# Designing a minibinder for an acidic site on a HicB antitoxin

How can a small protein grip a surface crowded with carboxylates, which are costly to pull out of water? This site on a HicB family antitoxin from Bacillota spreads acidic side chains across strands, loops and a helix, with nonpolar patches between them. The structures and binding outcomes described here are computational predictions, not assay results.

Target sequence: MKELNYYLSLPWNVKIHKVKDEDGDYYFGQVQEIPEVRADGDTLEECYNLAMEMLASNLEVMIEDKEKIPEPVDKTYSGKFNLRLPKSLHKKLAEEAEDEGISLNQLALYKLSM

Starting binder, 67 residues: SGLLLFSIEADKDLTEAELEEAIERVLKERGIKETYESARVVRSKKRERKSGKLRPIYYSIFVRLRQ

Predicted structure:
């Protein structure tokens, strides 16, 4: 029987989206491989952390009961995707990148990683 | 045969009786004729909105059907 630490190391897919709400927007998260595991948070990071906490608690029960646990499949990603932009945004990013002395790609990576 | 997993959300802590009613409702909705032997419950942390209202509490419920 595999242990909790084995399962926690797997590449679980937590699907997160922003939800508009009259009492303030928030993020809702759900583990794709075990959709019964859900959480919400005020930030993406909080939502992800709470989803992983809920996942760990669910896994403990499944391990104790010797249930078959669905394991996530590791996806390969090329690191490339096509992005279509409004012309005005494209110009803004290109000018900013030039001013900073970096490529447009480098600027985009910086802004996406924030 | 054996273990069902489902989830519910609530605006408050559910009592044991309210959880039992929720389990029975889910079994009925799924057309499951068996009674259940036991249930294990995993509950999310309570969180408050800025308004002071409680965020939804998520329950993961593992039900062992009577065989």
């Amino acid at each position: 029987m595999k242990e909790l630490n084995y399962y926690l190391s797997l590449p679980w897919n937590v699907k997160i989206h922003k939800v508009k709400d009259e009492d303030g927007d928030y993020y809702f998260g759900q583990v794709q491989e075990i959709p019964e595991v859900r959480a919400d948070g005020d930030t993406l990071e909080e939502c992800y952390n709470l989803a992983m906490e809920m996942l760990a608690s669910n896994l403990e029960v499944m391990i104790e009961d010797k249930e078959k646990i669905p394991e996530p499949v590791d996806k390969t990603y090329s690191g490339k995707f096509n992005l279509r932009l409004p012309k005005s945004l494209h110009k803004k990013l290109a000018e900013e990148a030039e001013d900073e002395g970096i490529s447009l790609n480098q600027l985009a990576l910086y802004k996406l990683s924030m | 045969s054996g273990l069902l997993l489902f989830s519910i959300e609530a605006d408050k802590d559910l009592t044991e009786a309210e959880l039992e009613e929720a389990i029975e409702r889910v079994l009925k909705e799924r057309g499951i004729k068996e009674t259940y032997e036991s249930a294990r419950v995993v509950r999310s942390k309570k969180r408050e909105r800025k308004s002071g209202k409680l965020r939804p509490i998520y329950y993961s419920i593992f039900v062992r059907l009577r065989q």

Each trial is compared with the current lead, which at first is the starting design.

## The binder's loop

What does R49G do in the loop between the binder's second and third strands? It is predicted to be beneficial and becomes the current lead. Arg49 pairs with target Asp21 and rests against Asp23, whereas glycine only grazes target Asp42. Binder Lys50 gains a hydrogen bond to the backbone of target Asp25, and binder Tyr58 settles against target Asp40, so removing the long side chain may let the loop seat better.

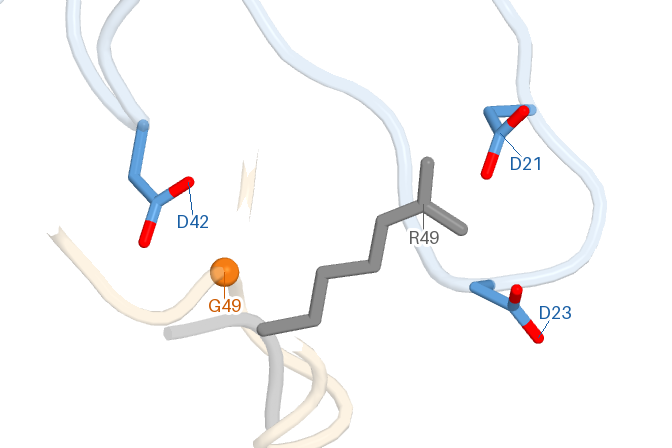
R49G, with the old side chain in gray, the new residue in orange and target Asp21, Asp23 and Asp42 in blue. Here and below, any dashes link polar atoms that lie close in one sampled model; the text counts only contacts that most of the models share.

How does R55E, further along the loop, fare? Predicted affinity falls sharply, and the current lead stays. Arg55 lies against target Tyr26 and Asp40, hydrogen bonding to the first and forming a salt bridge with the second. Glutamate instead puts a negative charge beside that aspartate, probably repelling it. Binder Glu9 and Arg47 also lose salt bridges.

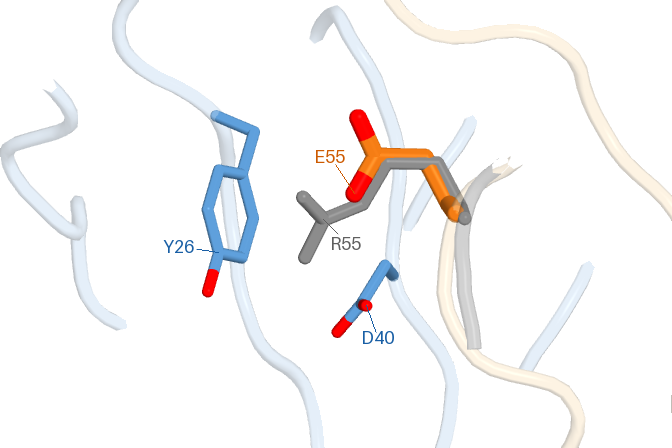
R55E beside target Tyr26 and Asp40.

## The face of the binder's sheet

What follows from S60H in the third strand? The variant is predicted to bind far more weakly and is dropped. Ser60 hydrogen bonds to target Asn58 and the backbone of Glu36. Histidine keeps the asparagine bond and adds packing, but loses the backbone bond. Its ring may be too bulky here, since binder Glu9 and Arg47 lose contacts too.

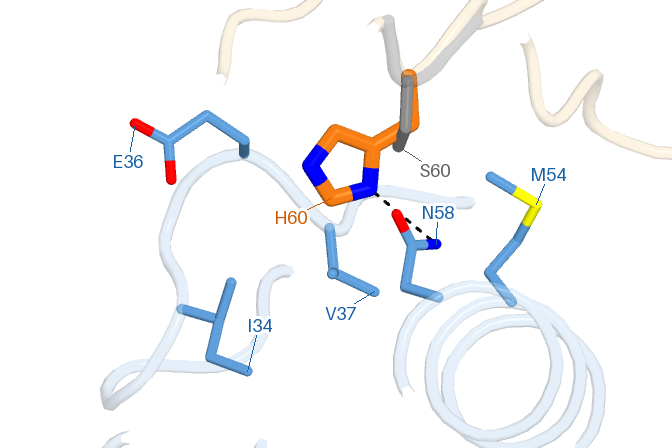
S60H among target Ile34, Glu36, Val37, Met54 and Asn58.

What happens with L3R/R40S/S51N, spanning the first strand, second strand and loop? The set is predicted to be neutral and is not kept. Binder Arg3 adds a salt bridge to target Glu67 and a hydrogen bond to the Asp65 backbone, while binder Ser40 gives up arginine's bridges to target Glu64 and Asp65. Binder position 51 still touches target Asp23. Gains and losses may cancel.

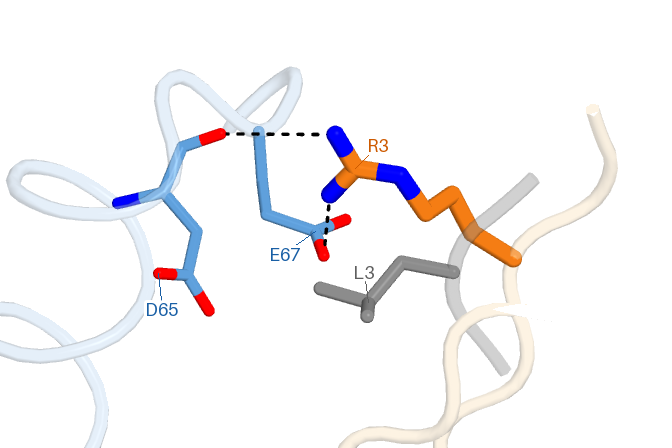
L3R beside target Asp65 and Glu67.

Does shortening a first-strand acid with E9D matter? Predicted affinity is about the same, so glutamate stays. Either acid forms a salt bridge with target Arg38, and a new bridge from binder Arg64 to target Asp65 brings no evident advantage.

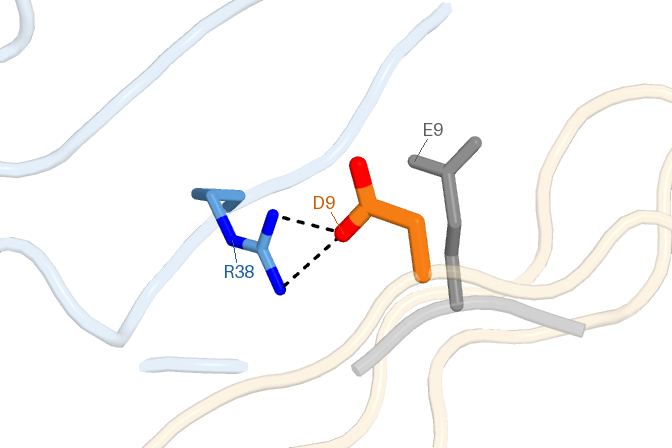
E9D beside target Arg38.

## The loop near target Tyr26 and Asp40

How does L3M/R43G/R55M compare? It scores far below the current lead and is discarded. On the binder's strands, Met3 still meets target Glu67, and position 43 remains at the fringe of target Met54. In the loop, Met55 keeps packing against target Tyr26 but loses the hydrogen bond and the bridge to Asp40. That is the likeliest cause, although the replacements are not separated here.

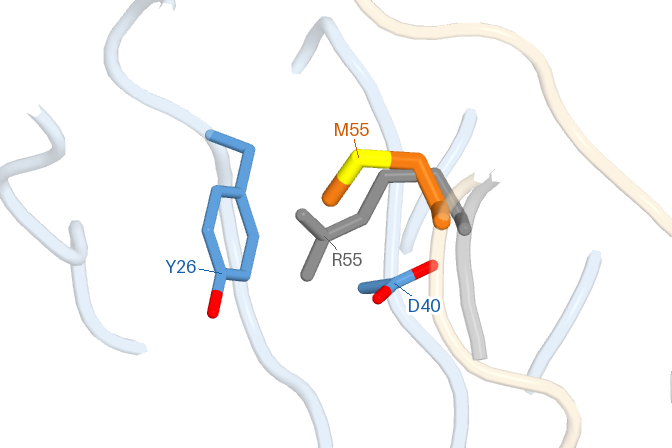
R55M beside target Tyr26 and Asp40.

What about R55G alone? It is predicted to destabilize the complex greatly, so arginine stays. Glycine makes no lasting target contact, and binder Arg47 loses its bonds to target Glu46 and the Asp40 backbone. Because glycine brings no negative charge, losing arginine appears costly even without repulsion.

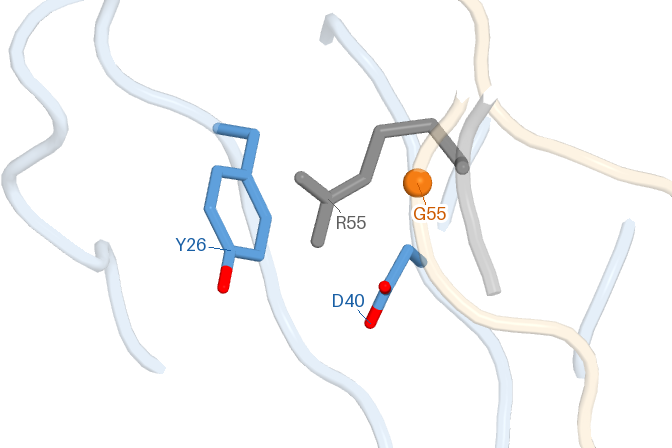
R55G with target Tyr26 and Asp40.

## The strands along the target's helix and sheet edge

What comes of combining strand and loop replacements in L5F/R40K/G49N? Predicted affinity hardly moves, and none is adopted. Binder Phe5 extends leucine's contact with target Glu36 to Ile34 and Met62, and binder Lys40 preserves the bridges to target Glu64 and Asp65. Binder Asn49 bonds to the backbone of target Asp23 while other loop contacts disappear, perhaps offsetting the gains.

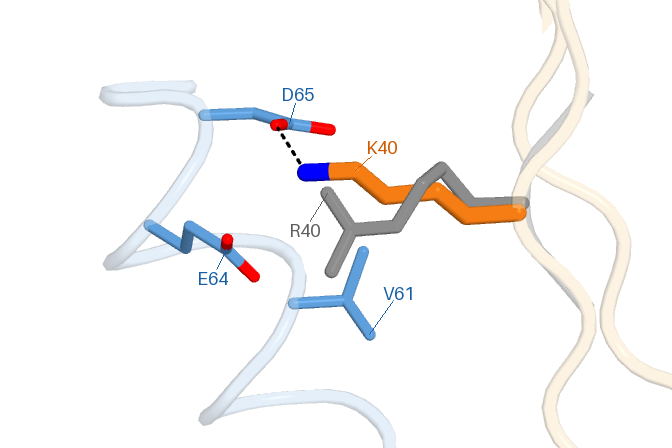
R40K near target Val61, Glu64 and Asp65.

What does F62H, exchanging rings on the third strand, do? The variant is predicted to bind more tightly and becomes the current lead. Phenylalanine lies against target Asn58, Val61 and Met62. Histidine retains the valine and methionine contacts and hydrogen bonds to target Asn58 and Glu67. A polar ring seems well suited to a greasy patch with a polar rim.

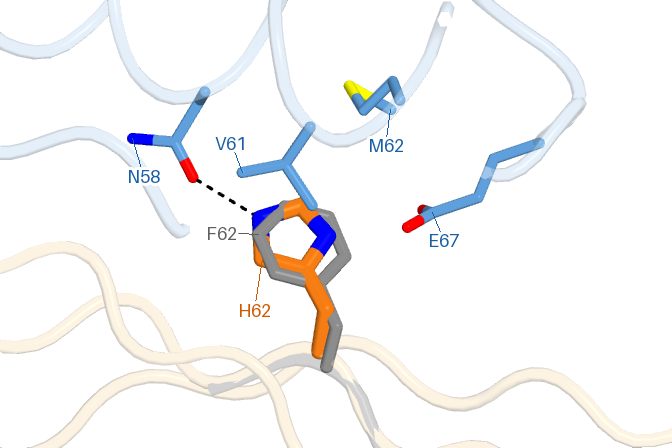
F62H among target Asn58, Val61, Met62 and Glu67.

How does the first strand take I8D? The replacement is predicted to be neutral and is not retained. Both residues hydrogen bond to target Arg38 through their own backbone, which may explain why the side chain matters little.

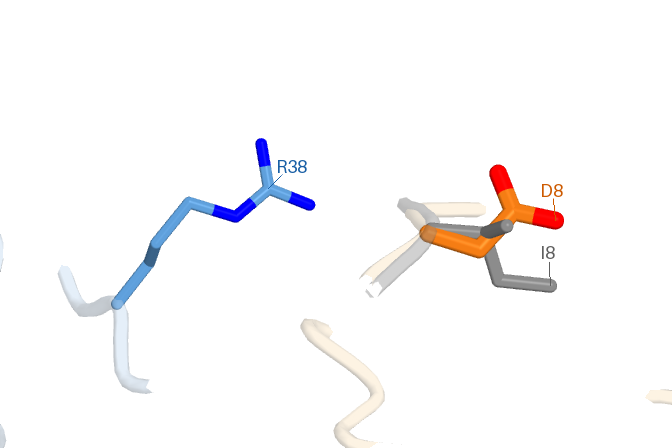
I8D near target Arg38.

Does R64K on the third strand make a difference? It scores about level with the current lead, which stands. Binder Arg64 only brushes target Asp65 in this lead, and lysine finds no regular partner, so there is probably little to lose.

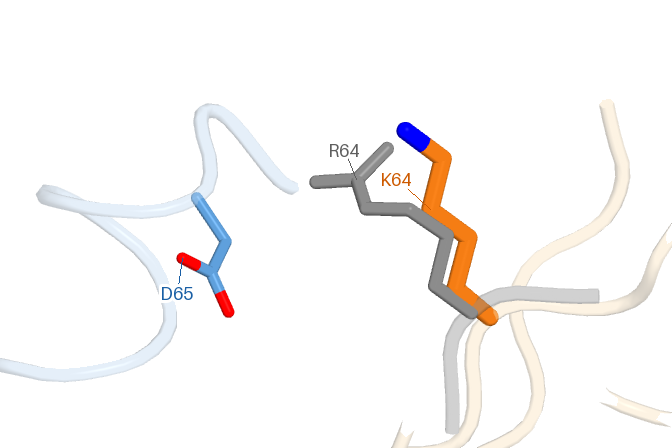
R64K near target Asp65.

What is the effect of H62S? It is predicted to be strongly deleterious, and histidine stays. Serine still hydrogen bonds to target Glu67 but loses the bond to Asn58 and the packing against Val61 and Met62. Together with the phenylalanine comparison, this suggests that the position benefits from both bulk and polarity.

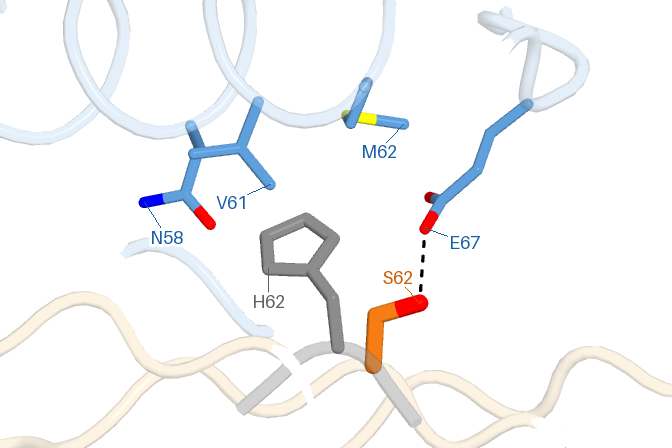
H62S among target Asn58, Val61, Met62 and Glu67.

How does E9P in the first strand turn out? Predicted affinity is essentially unchanged, and proline is not carried forward. The salt bridge to target Arg38 disappears, as does binder Ile8's backbone bond to it. Neither appears essential, perhaps because water can satisfy such polar groups nearly as well.

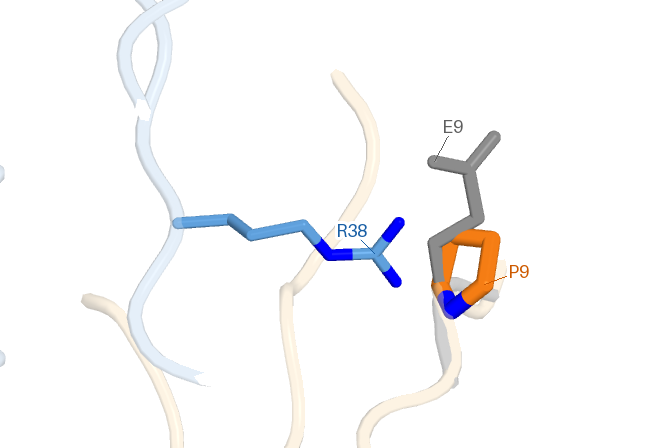
E9P beside target Arg38.

## Contacts across the loop and sheet

What does R55P do in the loop? Predicted affinity falls steeply, leaving the current lead in place. Proline scarcely reaches target Asp40 and loses the contacts with Tyr26, while binder Arg47 and Ser51 lose hydrogen bonds to the target backbone. Rigidity may contribute, but the missing arginine is common to every variant at this position.

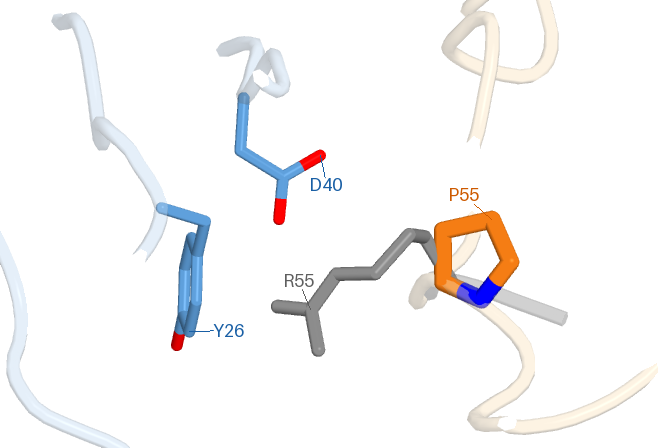
R55P near target Tyr26 and Asp40.

Where does R40G/K53R/S60D land? It scores below the current lead and is set aside. Binder Gly40 loses the bridges to target Glu64 and Asp65, while loop residue Arg53 preserves lysine's pairing with target Asp23. Binder Asp60 still bonds to target Asn58 but, like histidine earlier, misses the Glu36 backbone. Either strand replacement, or both, could be responsible.

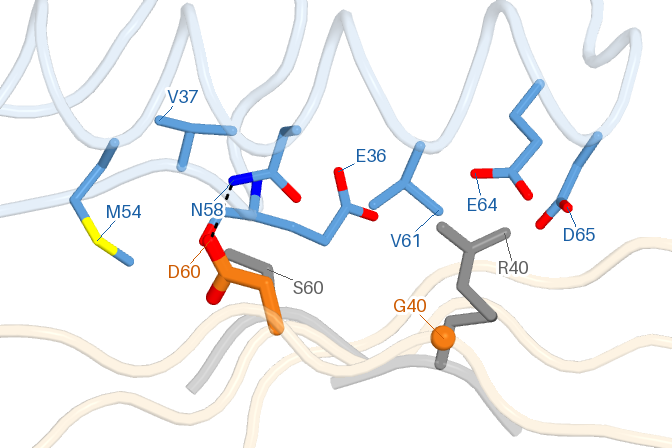
S60D and R40G with target Glu36, Val37, Met54, Asn58, Val61, Glu64 and Asp65.

What results from L3F/S7A/Y59F on the first and third strands? The set is predicted to stabilize the complex and becomes the current lead. Binder Phe3 covers target Asp65 as well as Glu67, and binder Ala7 meets target Arg38 as well as Glu36. Binder position 59 hardly contacts the target with either ring. Broader packing may explain the gain, but no single replacement can be credited.

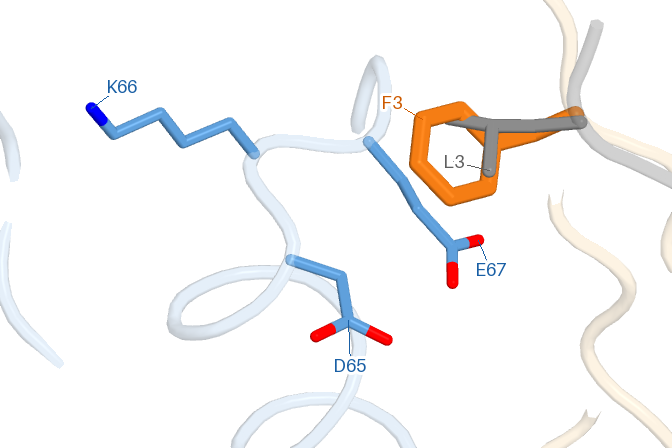
L3F beside target Asp65, Lys66 and Glu67.

How does L5N/K53N/Y58E affect the complex? It is predicted to be deleterious and is not adopted. On the third strand, binder Tyr58 lies across target Phe28, Arg38, Ala39 and Asp40, hydrogen bonding to the aspartate. Glutamate pairs with target Arg38 but sacrifices most of that packing and brings like charge near Asp40. Binder Asn53 loses the bridge to target Asp23. These losses together may outweigh new hydrogen bonds from binder Asn5 to target Glu36 and Glu67.

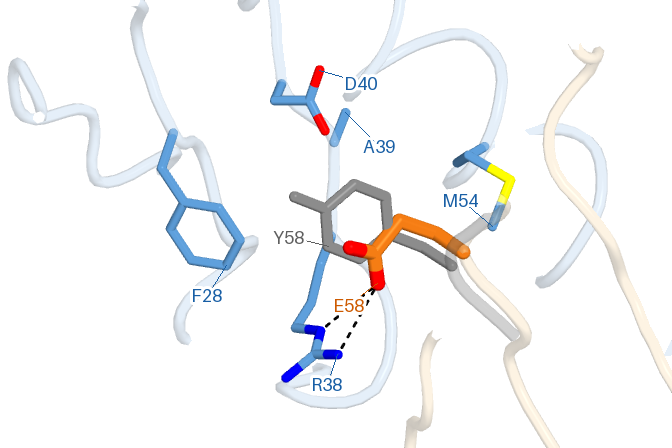
Y58E with target Phe28, Arg38, Ala39, Asp40 and Met54.

## The whole interface

The best design carries L3F/S7A/R49G/Y59F/F62H. It is predicted to bind far more tightly than the starting design, and its interface is modelled with confidence.

Final sequence: SGFLLFAIEADKDLTEAELEEAIERVLKERGIKETYESARVVRSKKREGKSGKLRPIYFSIHVRLRQ

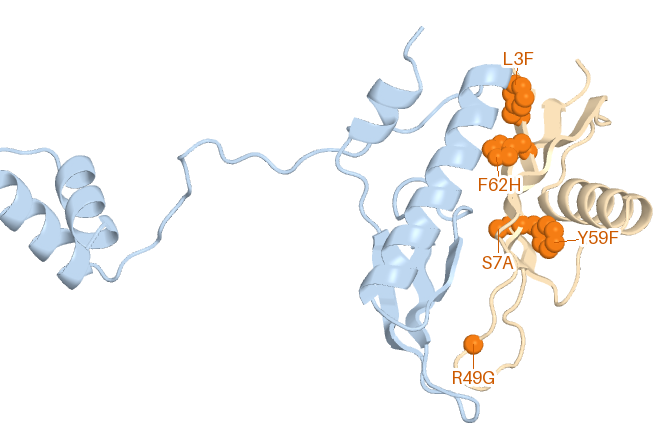
The final complex, with the target in pale blue, the binder in pale orange and side chains that differ from the start as orange spheres.

The predictions favor a binder with arginine at position 55, against target Tyr26 and Asp40, and a hydrogen-bonding ring at position 62, over target Val61 and Met62. They also favor a small donor, serine, at binder position 60 to reach the backbone of target Glu36, and glycine over arginine at binder position 49. Binder Arg47 bridges target Asp40, Asp42 and Glu46, though no trial replaces it.

Combined replacements give less certain support to binder Tyr58, Phe3, Ala7 and Phe59, and to positive charges at binder positions 40 and 53. Binder positions 8, 9 and 64 tolerate the changes tried. The predictions argue against removing Arg55, putting a bulky ring at position 60, shrinking His62 or placing an acid beside target Asp40.